A binder for this site has to satisfy two kinds of surface at once. A greasy patch, built from valines, a proline and an exposed tryptophan, lies directly beside a pair of acidic side chains, with an arginine on its far edge. The target is a thioredoxin domain-containing protein from the Andropogoneae grasses, and the tryptophan belongs to the Trp-Cys-Gly-Pro-Cys motif typical of the thioredoxin fold. The binder is a nanobody, which meets the patch with its second and third binding loops, CDR2 and CDR3. Everything described here, structures and outcomes alike, is computed by a structure prediction model, and no experiment has tested it.

Target sequence: MGCCGSSAVDDEEHLDYSSGRVTIIPDLKCWEQKLEEANELGQTVVVKFSATWCGPCRNAAPLYAELSLKHSDLVFFSIDVDELPELVTQFDVRATPTFIFMRDMKEIDKLVGGNQEELQKKFDPYCQ

Starting nanobody, the first parent sequence: QVKLEESGGGSVQTGGSLRLTCAASGRTFSIGVIGWFRQAPGKEREFVSGISWTTGISGYADSVKGRFTISRDNAKNTVDLQMNSLKPEDTAIYYCAAGLSSKYMPRIDGYNYWGQGTQVTVSS

The two are predicted to dock like this:
């Protein structure tokens, strides 16, 4: 497949997206391609900025994967802040995890931190 | 070589505050992460907080989250650790450390350069 794989699992301090449809974005070329693909389909994109050393990021990964299955009309990305500092700067990410919601190539919402109830509320239709 | 000097240690009462500063000199262009570690008597050196030199993203051990704040000044080559609401359990020698990458921020073996340490004592 193009520049990105599906979910990946590793034996140590890893982000476990194996139960979902989360696209791991390894570089800027992949970012630009996948974001443009989502934009052509009019899809909202969710981006999780994470670090492998970040406990709250690991704790939120299963819920993020679950949400990606429940909301199949949305596109879910994962970005490692240590691999893509250019995007950290672009979206002014100051802590991990940070969730960026995008539409039409623009940030439309931001959630900072790994609070799982707050993350779920972003997807609750009665809270939109 | 990178040289690290800690300052700002001392004695305070429970509930007090201290601000530690780590000053880096030498080949500072190779620094990717600065971390603070601490070692209490009879215990192993443990991660306290770290900050990416390039992105400014910071991490904290659970025991200090909400009480300690790490910040950097890349122009001055310094990193500060503001320690608030100090507890007797925070008593330790605090070490500044530098490594090449923030990928391993909480891991002691990710750090190549170490300061001499500064004593922090929190009394009841």
């Amino acid at each position: 497949m193009g520049c990105c794989g599906s979910s990946a699992v590793d034996d140590e301090e890893h982000l476990d997206y194996s139960s979902g449809r989360v696209t791991i974005i390894p570089d800027l070329k992949c970012w630009e391609q996948k974001l443009e693909e989502a934009n052509e389909l009019g899809q909202t994109v969710v981006v999780k900025f994470s670090a492998t050393w970040c406990g709250p990021c690991r704790n939120a990964a299963p819920l993020y994967a679950e949400l990606s299955l429940k909301h199949s009309d949305l596109v879910f990305f994962s970005i490692d802040v240590d691999e893509l500092p250019e995007l950290v700067t672009q979206f002014d990410v100051r802590a991990t995890p940070t969730f960026i919601f995008m539409r039409d190539m623009k940030e439309i919402d931001k959630l900072v931190g790994g609070n799982q109830e707050e993350l779920q509320k972003k997807f609750d239709p009665y809270c939109q | 070589q990178v040289k690290l000097e800690e300052s700002g240690g001392g004695s305070v009462q429970t509930g007090g505050s201290l601000r530690l500063t780590c000053a880096a000199s030498g080949r500072t262009f190779s620094i990717g992460v600065i971390g603070w570690f601490r070692q209490a008597p009879g215990k192993e050196r443990e991660f306290v907080s770290g900050i990416s030199w390039t992105t400014g993203i910071s991490g904290y051990a659970d025991s200090v989250k909400g009480r300690f704040t790490i910040s950097r000044d890349n122009a001055k080559n310094t990193v500060d650790l503001q320690m608030n609401s100090l507890k007797p359990e925070d008593t330790a020698i605090y070490y500044c450390a530098a490594g090449l990458s923030s990928k391993y921020m909480p891991r002691i073996d990710g750090y190549n350069y170490w300061g001499q340490g500064t004593q922090v004592t929190v009394s009841s």

Residues are numbered sequentially along each chain, not by an antibody scheme. In the starting model, binder Thr55 and Ile57 in CDR2 cover the greasy patch: Thr55 rests on target Pro85 and Val88, and Ile57 reaches target Trp53, Val81, Val88 and Arg94. In CDR3, binder Met105 and Pro106 sit against target Trp53. Ser102 hydrogen-bonds to that tryptophan through its backbone and also hydrogen-bonds to target Asp82, while Lys103 lies along Asp82 and forms a salt bridge with target Glu83.

As a result of Lys103Tyr, affinity toward the target is predicted to be lost. Lys103 is the CDR3 residue that answers the target's acidic pair, lying against Asp82 and pairing with Glu83. Tyrosine has no positive charge to offer Glu83, which probably matters here. The model gives no trustworthy placement for the mutant, so its new contacts can't be read. The parent sequence stays as it is.

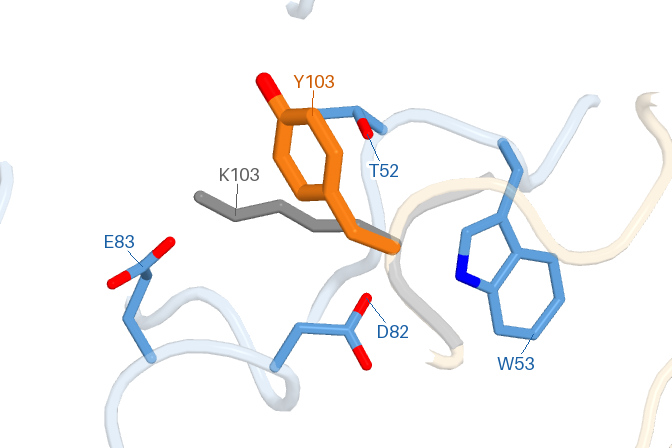
Close-up of Lys103Tyr laid onto the earlier design's pose, old side chain gray, new one orange, and target Thr52, Trp53, Asp82 and Glu83 blue. Here and below, any dashes link polar atoms that lie close in one sampled model; only those that persist from model to model count as bonds in the text.

The Gly59Pro + Tyr104Val variant of the binder is predicted to lose affinity. Gly59, in CDR2, only grazes target Trp53, and Tyr104, in CDR3, has no lasting contact with the target. The mutant's own interface is not modelled with confidence. Little direct contact was at stake at either position, so the contacts don't explain the loss, and the pair can't say which change is responsible. Neither is carried forward.

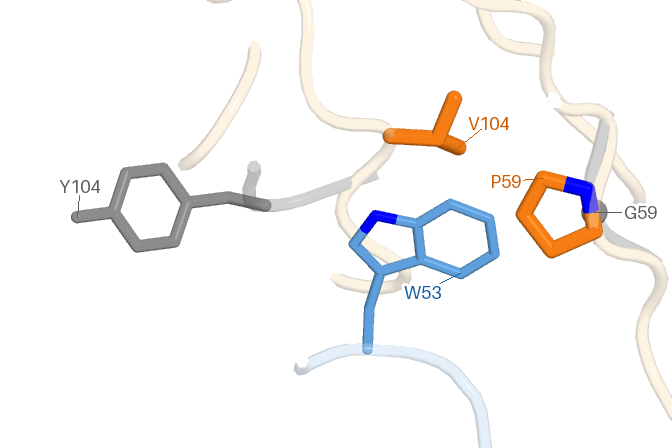
Close-up of Gly59Pro + Tyr104Val laid onto the earlier design's pose, with target Trp53.

Lys103Thr is likely a setback. This mutant returns to the CDR3 lysine beside target Asp82 and Glu83, now replacing it with a short, uncharged side chain. Threonine is polar, but it cannot form a salt bridge with Glu83, and the missing charge is again the likeliest reason. No reliable pose emerges to show what threonine does instead. The parent sequence keeps its lysine.

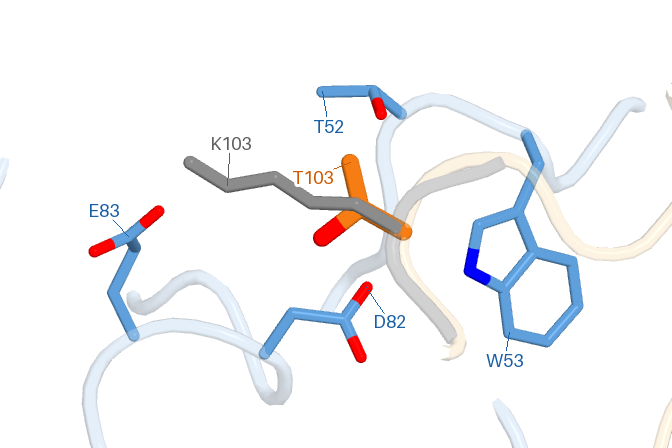
Close-up of Lys103Thr laid onto the earlier design's pose, with target Thr52, Trp53, Asp82 and Glu83.

There is reason to expect that Tyr104Phe makes binding to the target weaker. The change removes only a hydroxyl group from a CDR3 side chain that holds no stable contact with the target. The model is unsure of the mutant's interface, and nothing in the parent's contacts accounts for the result. Tyr104 may matter indirectly, but that remains a guess. The change is dropped.

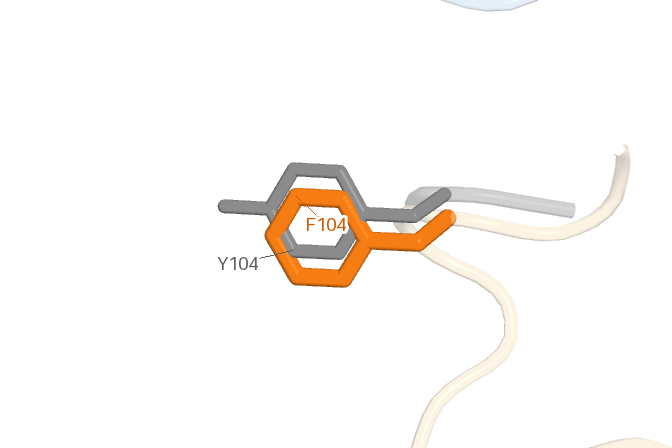
Close-up of Tyr104Phe, with no target residue close enough to be drawn.

Binding verdict, Thr55Asp in the binder: predicted to be worsened. Thr55 sits in CDR2 against target Pro85 and Val88, two nonpolar residues. Aspartate is close to threonine in size but carries a negative charge, and a charge facing a greasy surface is a plausible cause of the loss. The mutant's contacts can't be resolved with confidence. Thr55 remains in the parent sequence.

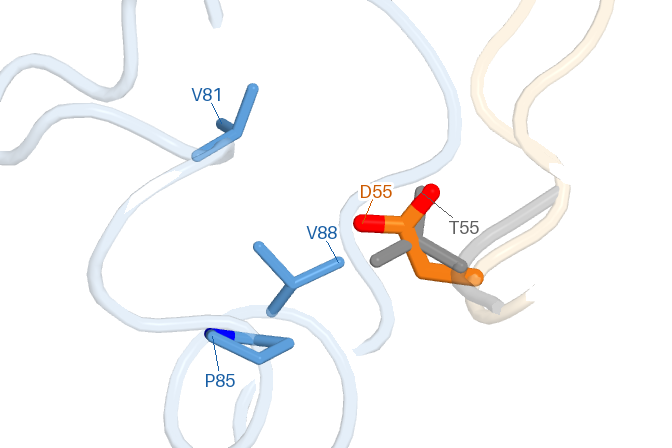
Close-up of Thr55Asp laid onto the earlier design's pose, with target Val81, Pro85 and Val88.

As a result of Gly59Asn, affinity toward the target is expected to be lost. The CDR2 glycine has no side chain and makes only slight contact with target Trp53. Asparagine adds a polar side chain at that point, and its extra bulk may be unwelcome, though the model provides no dependable pose to confirm this. The parent sequence still has glycine here.

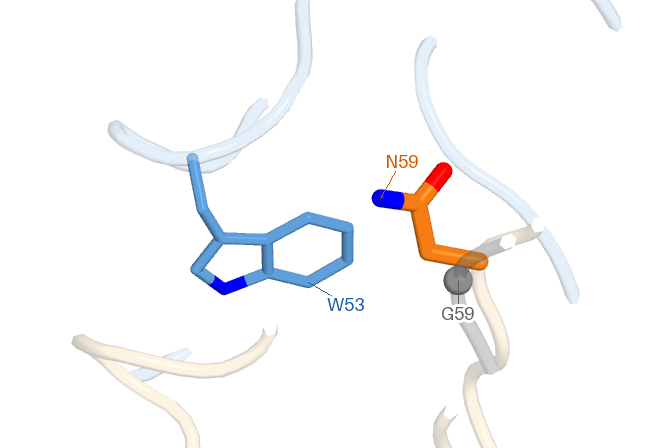
Close-up of Gly59Asn, with target Trp53.

The Thr55Leu variant of the binder is predicted to lose affinity. On paper, a greasy leucine should suit target Pro85 and Val88, the neighbors of Thr55 in CDR2. Leucine is also larger than threonine, so limited space could be the problem, but the mutant's interface is too uncertain to show it. Threonine stays, having now outranked both a charged and a greasier replacement.

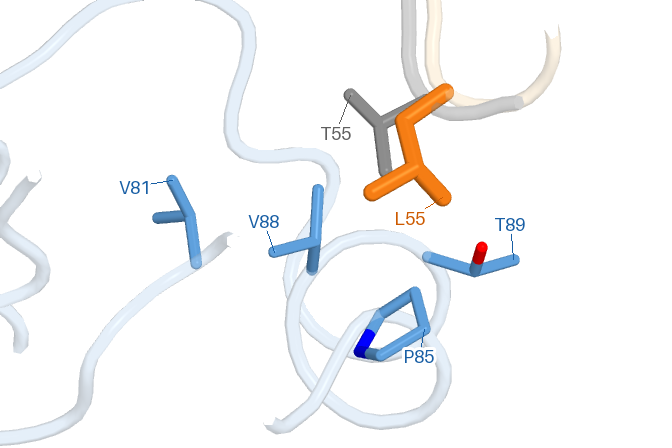
Close-up of Thr55Leu laid onto the earlier design's pose, with target Val81, Pro85, Val88 and Thr89.

Ser58Pro is likely an improvement. Ser58 lies in CDR2 between Ile57 and Gly59, in light contact with target Trp53 and Arg94. Proline makes the same light contacts with the same two residues, so the contacts leave the gain unexplained. Proline does restrict the backbone more than serine, which might steady the loop, but nothing in the model proves it. Ser58Pro joins the parent sequence.

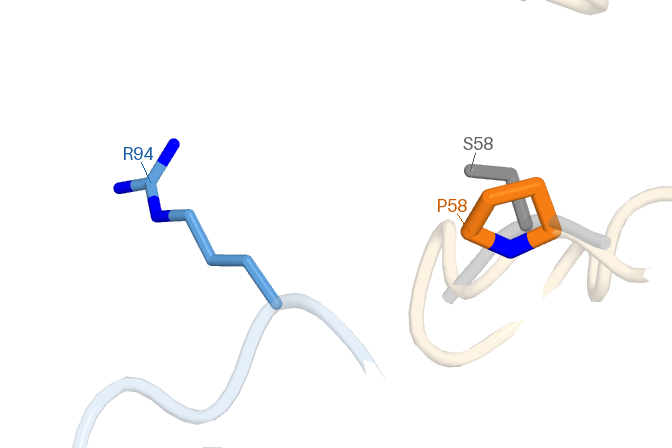
Close-up of Ser58Pro, with target Arg94.

There is reason to expect that Thr54Ser + Ile57Thr makes binding to the target much weaker. Both residues are in CDR2. Thr54 touches target Pro85 lightly, while Ile57 is buried among target Val81, Val88, Arg94, Ala95 and Thr96. Threonine is smaller and more polar than isoleucine, so it probably fills this greasy pocket less well. The two changes come together, however, and the mutant has no reliable pose. The parent sequence, now with Pro58, is kept.

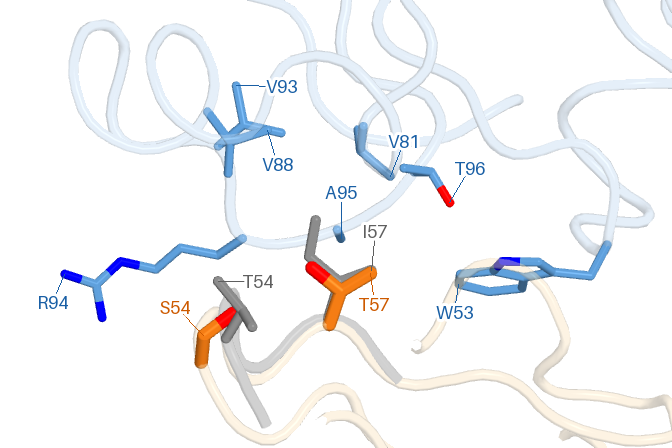
Close-up of Thr54Ser + Ile57Thr laid onto the earlier design's pose, with target Trp53, Val81, Val88, Val93, Arg94, Ala95 and Thr96.

Binding verdict, Pro106Ile in the binder: predicted to be improved. Pro106 is a CDR3 residue that lies against target Trp53, and isoleucine keeps that contact. Its larger aliphatic side chain may offer the tryptophan more greasy surface, which would fit the gain, although the list of contacts is the same before and after. The parent sequence now carries Ser58Pro and Pro106Ile.

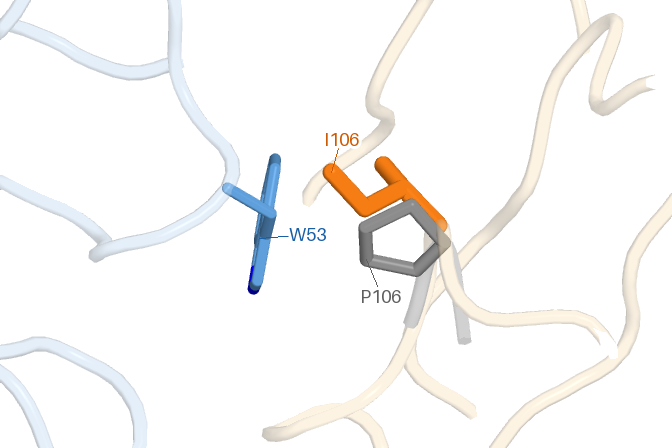
Close-up of Pro106Ile, with target Trp53.

As a result of Ile57Thr + Met105Arg, affinity toward the target is predicted to be lost, and by a wide margin. Ile57 fills the valine-lined pocket from CDR2, and Met105 covers target Trp53 from CDR3. Each greasy side chain gives way to a more polar one, and in the case of arginine a charged one, which is a poor match for such surfaces. No trusted pose is available, and the pair doesn't reveal how the damage is shared. Both changes are left out.

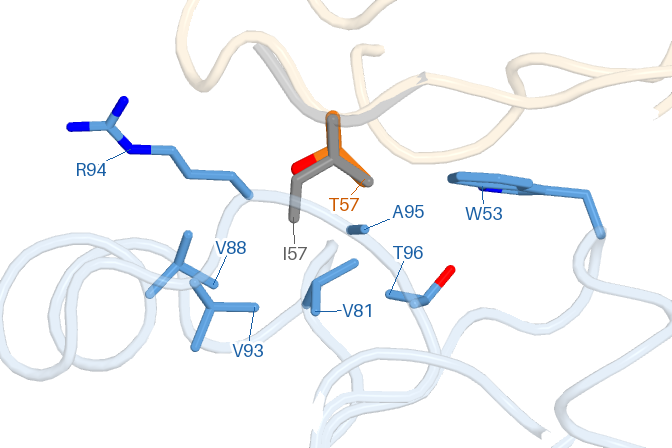
Close-up of Ile57Thr laid onto the earlier design's pose, with target Trp53, Val81, Val88, Val93, Arg94, Ala95 and Thr96.

The Ile57Arg variant of the binder is predicted to lose a great deal of affinity. Here position 57 changes alone, so the effect belongs to it. Isoleucine's neighbors include target Val81 and Val88, but also the positively charged Arg94. A long, positively charged side chain suits neither the valines nor the arginine, which probably explains the drop. The mutant's interface can't be modelled with confidence, and Ile57 stays.

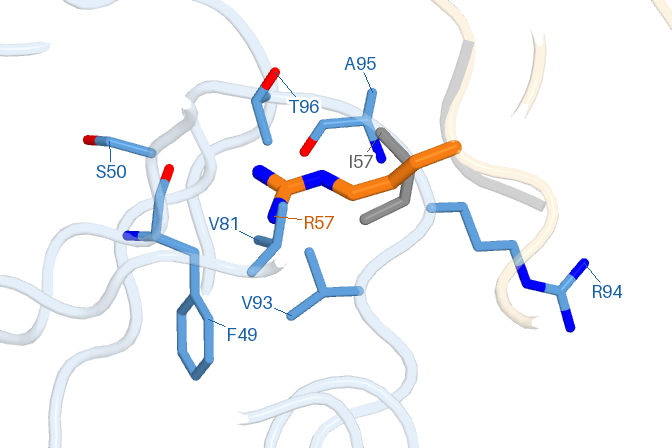
Close-up of Ile57Arg laid onto the earlier design's pose, with target Phe49, Ser50, Val81, Val93, Arg94, Ala95 and Thr96.

Lys103Arg is likely a wash. Arginine keeps the positive charge at this CDR3 position, and the model shows it doing what lysine does: lying against target Asp82 and forming a salt bridge with target Glu83. Preserved charge is the natural reading of the preserved affinity. With no predicted gain to justify a swap, the parent sequence retains lysine.

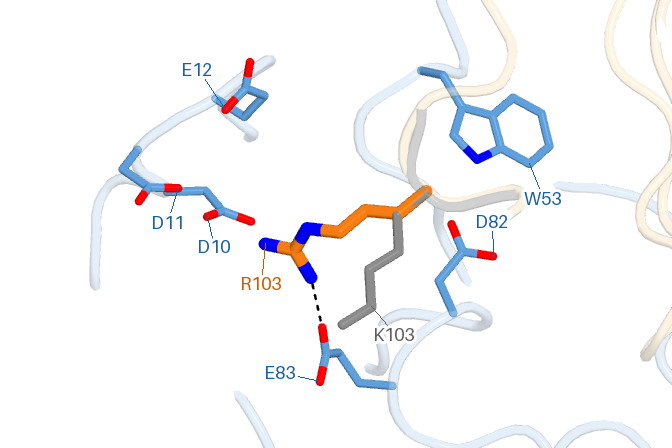
Close-up of Lys103Arg, with target Asp10, Asp11, Glu12, Trp53, Asp82 and Glu83.

There is reason to expect that Thr54Gly + Ile57Val makes binding to the target far weaker. Valine is still greasy, only slightly smaller than isoleucine, while glycine removes the Thr54 side chain and its light touch on target Pro85. Lost bulk in CDR2 is a reasonable suspicion. Which of the two changes costs more is unknown, and the pose is too unsure to help. The parent sequence is unchanged.

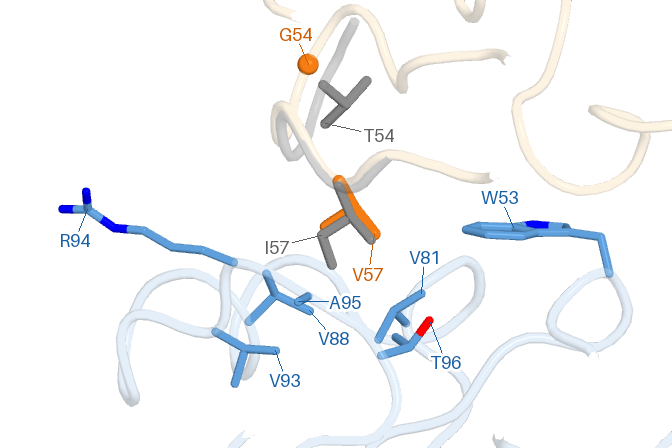
Close-up of Thr54Gly + Ile57Val laid onto the earlier design's pose, with target Trp53, Val81, Val88, Val93, Arg94, Ala95 and Thr96.

Binding verdict, Phe29Ser + Trp53Arg in the binder: predicted to be improved. Phe29 is in CDR1, and this Trp53 is the binder's own, in CDR2, not the target's tryptophan of the same number. Neither has a stable contact with the target, before or after the change. Both positions become more polar, but the contacts give no reason for the gain, and the two effects can't be separated. Both changes enter the parent sequence, beside Pro58 and Ile106.

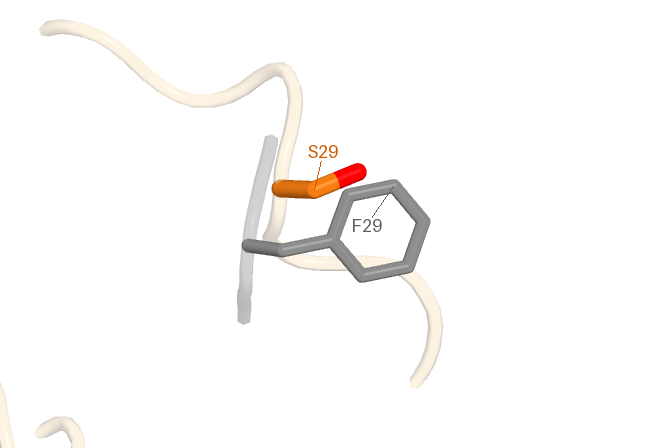
Close-up of Phe29Ser, with no target residue close enough to be drawn.

As a result of Gly59Tyr + Lys103Phe, affinity toward the target is expected to be lost, and heavily. Tyrosine puts a bulky ring where the CDR2 glycine merely brushes target Trp53. Phenylalanine takes away the CDR3 charge that faces target Asp82 and Glu83, a likely contributor given that position's other uncharged replacements. The mutant lacks a dependable pose, and the shares of the two changes stay unknown. Neither is adopted.

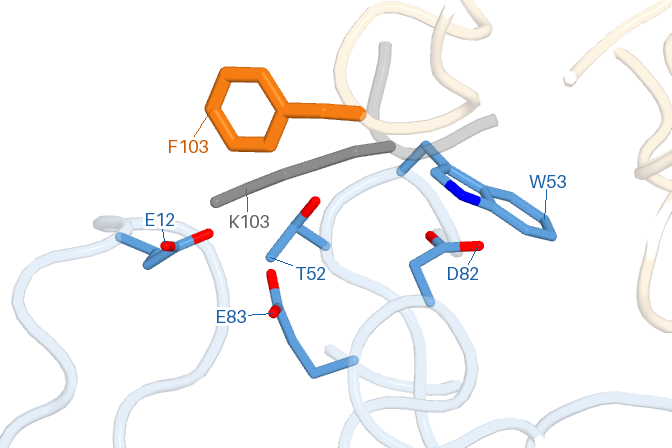
Close-up of Lys103Phe laid onto the earlier design's pose, with target Glu12, Thr52, Trp53, Asp82 and Glu83.

The Thr55Met + Gly59Tyr variant of the binder is predicted to lose much of its affinity, even though it gains contacts. Met55 keeps target Pro85 and Val88 and adds Val81. Tyr59 covers target Trp53 and Cys54, and its side chain hydrogen-bonds to the backbone of target Gly55. Meanwhile, Ile57 lets go of target Val88. Crowding by two larger side chains may disturb that key residue, but the pair leaves this open. The parent sequence holds.

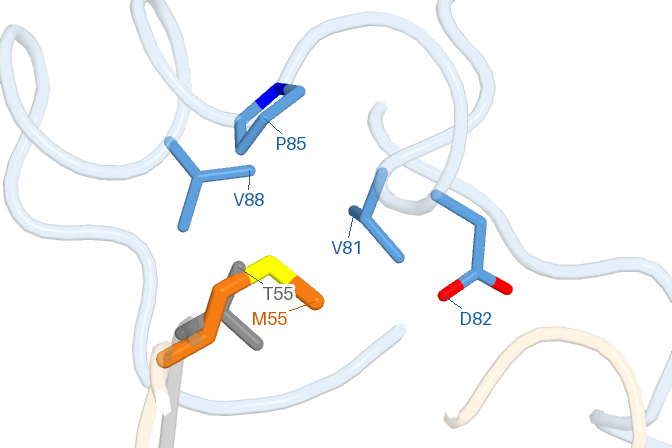
Close-up of Thr55Met, with target Val81, Asp82, Pro85 and Val88.

Thr54Phe + Ser102Asn is likely a severe setback. In CDR3, Asn102 preserves both hydrogen bonds, the backbone one to target Trp53 and the one to target Asp82, and it also rests against Asp82. In CDR2, Phe54 loses the contact that Thr54 makes with target Pro85. A large aromatic ring may simply not fit there, though the paired changes prevent a firm assignment. Neither change is kept.

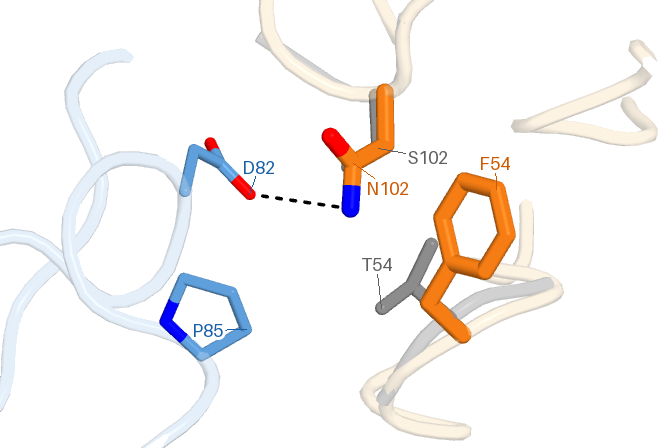
Close-up of Thr54Phe + Ser102Asn, with target Asp82 and Pro85.

The best design overall is therefore the parent sequence carrying Phe29Ser, Trp53Arg, Ser58Pro and Pro106Ile. It is predicted to bind far better than the starting nanobody, through an interface modelled with confidence.

Final nanobody: QVKLEESGGGSVQTGGSLRLTCAASGRTSSIGVIGWFRQAPGKEREFVSGISRTTGIPGYADSVKGRFTISRDNAKNTVDLQMNSLKPEDTAIYYCAAGLSSKYMIRIDGYNYWGQGTQVTVSS

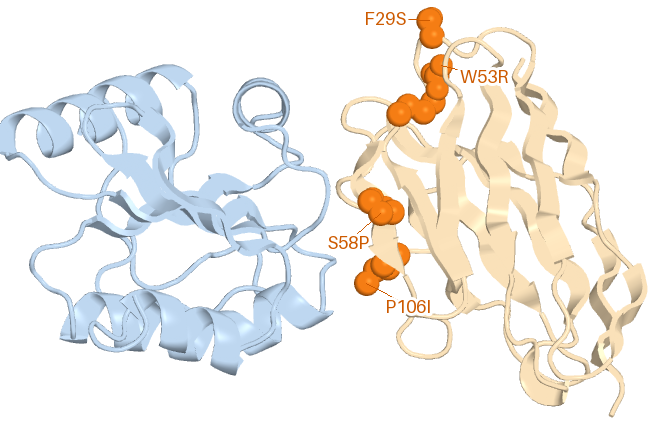
The whole final complex, target pale blue and binder pale orange, with the side chains that differ from the start as orange spheres.

For this target, the predictions favor a greasy core with one positive charge at its rim. Position 57 wants isoleucine, set among target Trp53, Val81, Val88, Arg94, Ala95 and Thr96. Arginine alone fails badly there, and threonine and valine fail in company with other changes. Position 103 wants a positive charge facing target Asp82 and Glu83: lysine and arginine serve equally, while tyrosine and threonine do not. Position 106 favors isoleucine over proline against target Trp53. Methionine at 105 shares that surface, though its one replacement, arginine, was never tried alone.

Position 55 favors threonine. Aspartate and leucine both cost affinity, and methionine adds contacts in a pair that still does far worse. Position 59 favors glycine, since asparagine alone is worse and every mutant with a bulkier residue there also loses. Threonine at 54 and serine at 102 are best left alone, with the caveat that their replacements were tested only in pairs. Tyrosine at 104 is worth keeping even though its contacts don't say why. Proline at 58 helps for reasons equally hidden, as does the joint change at 29 and 53. What to avoid is charge against the valines, loss of charge beside the acids, and added bulk at 55 or 59, even when it brings new contacts.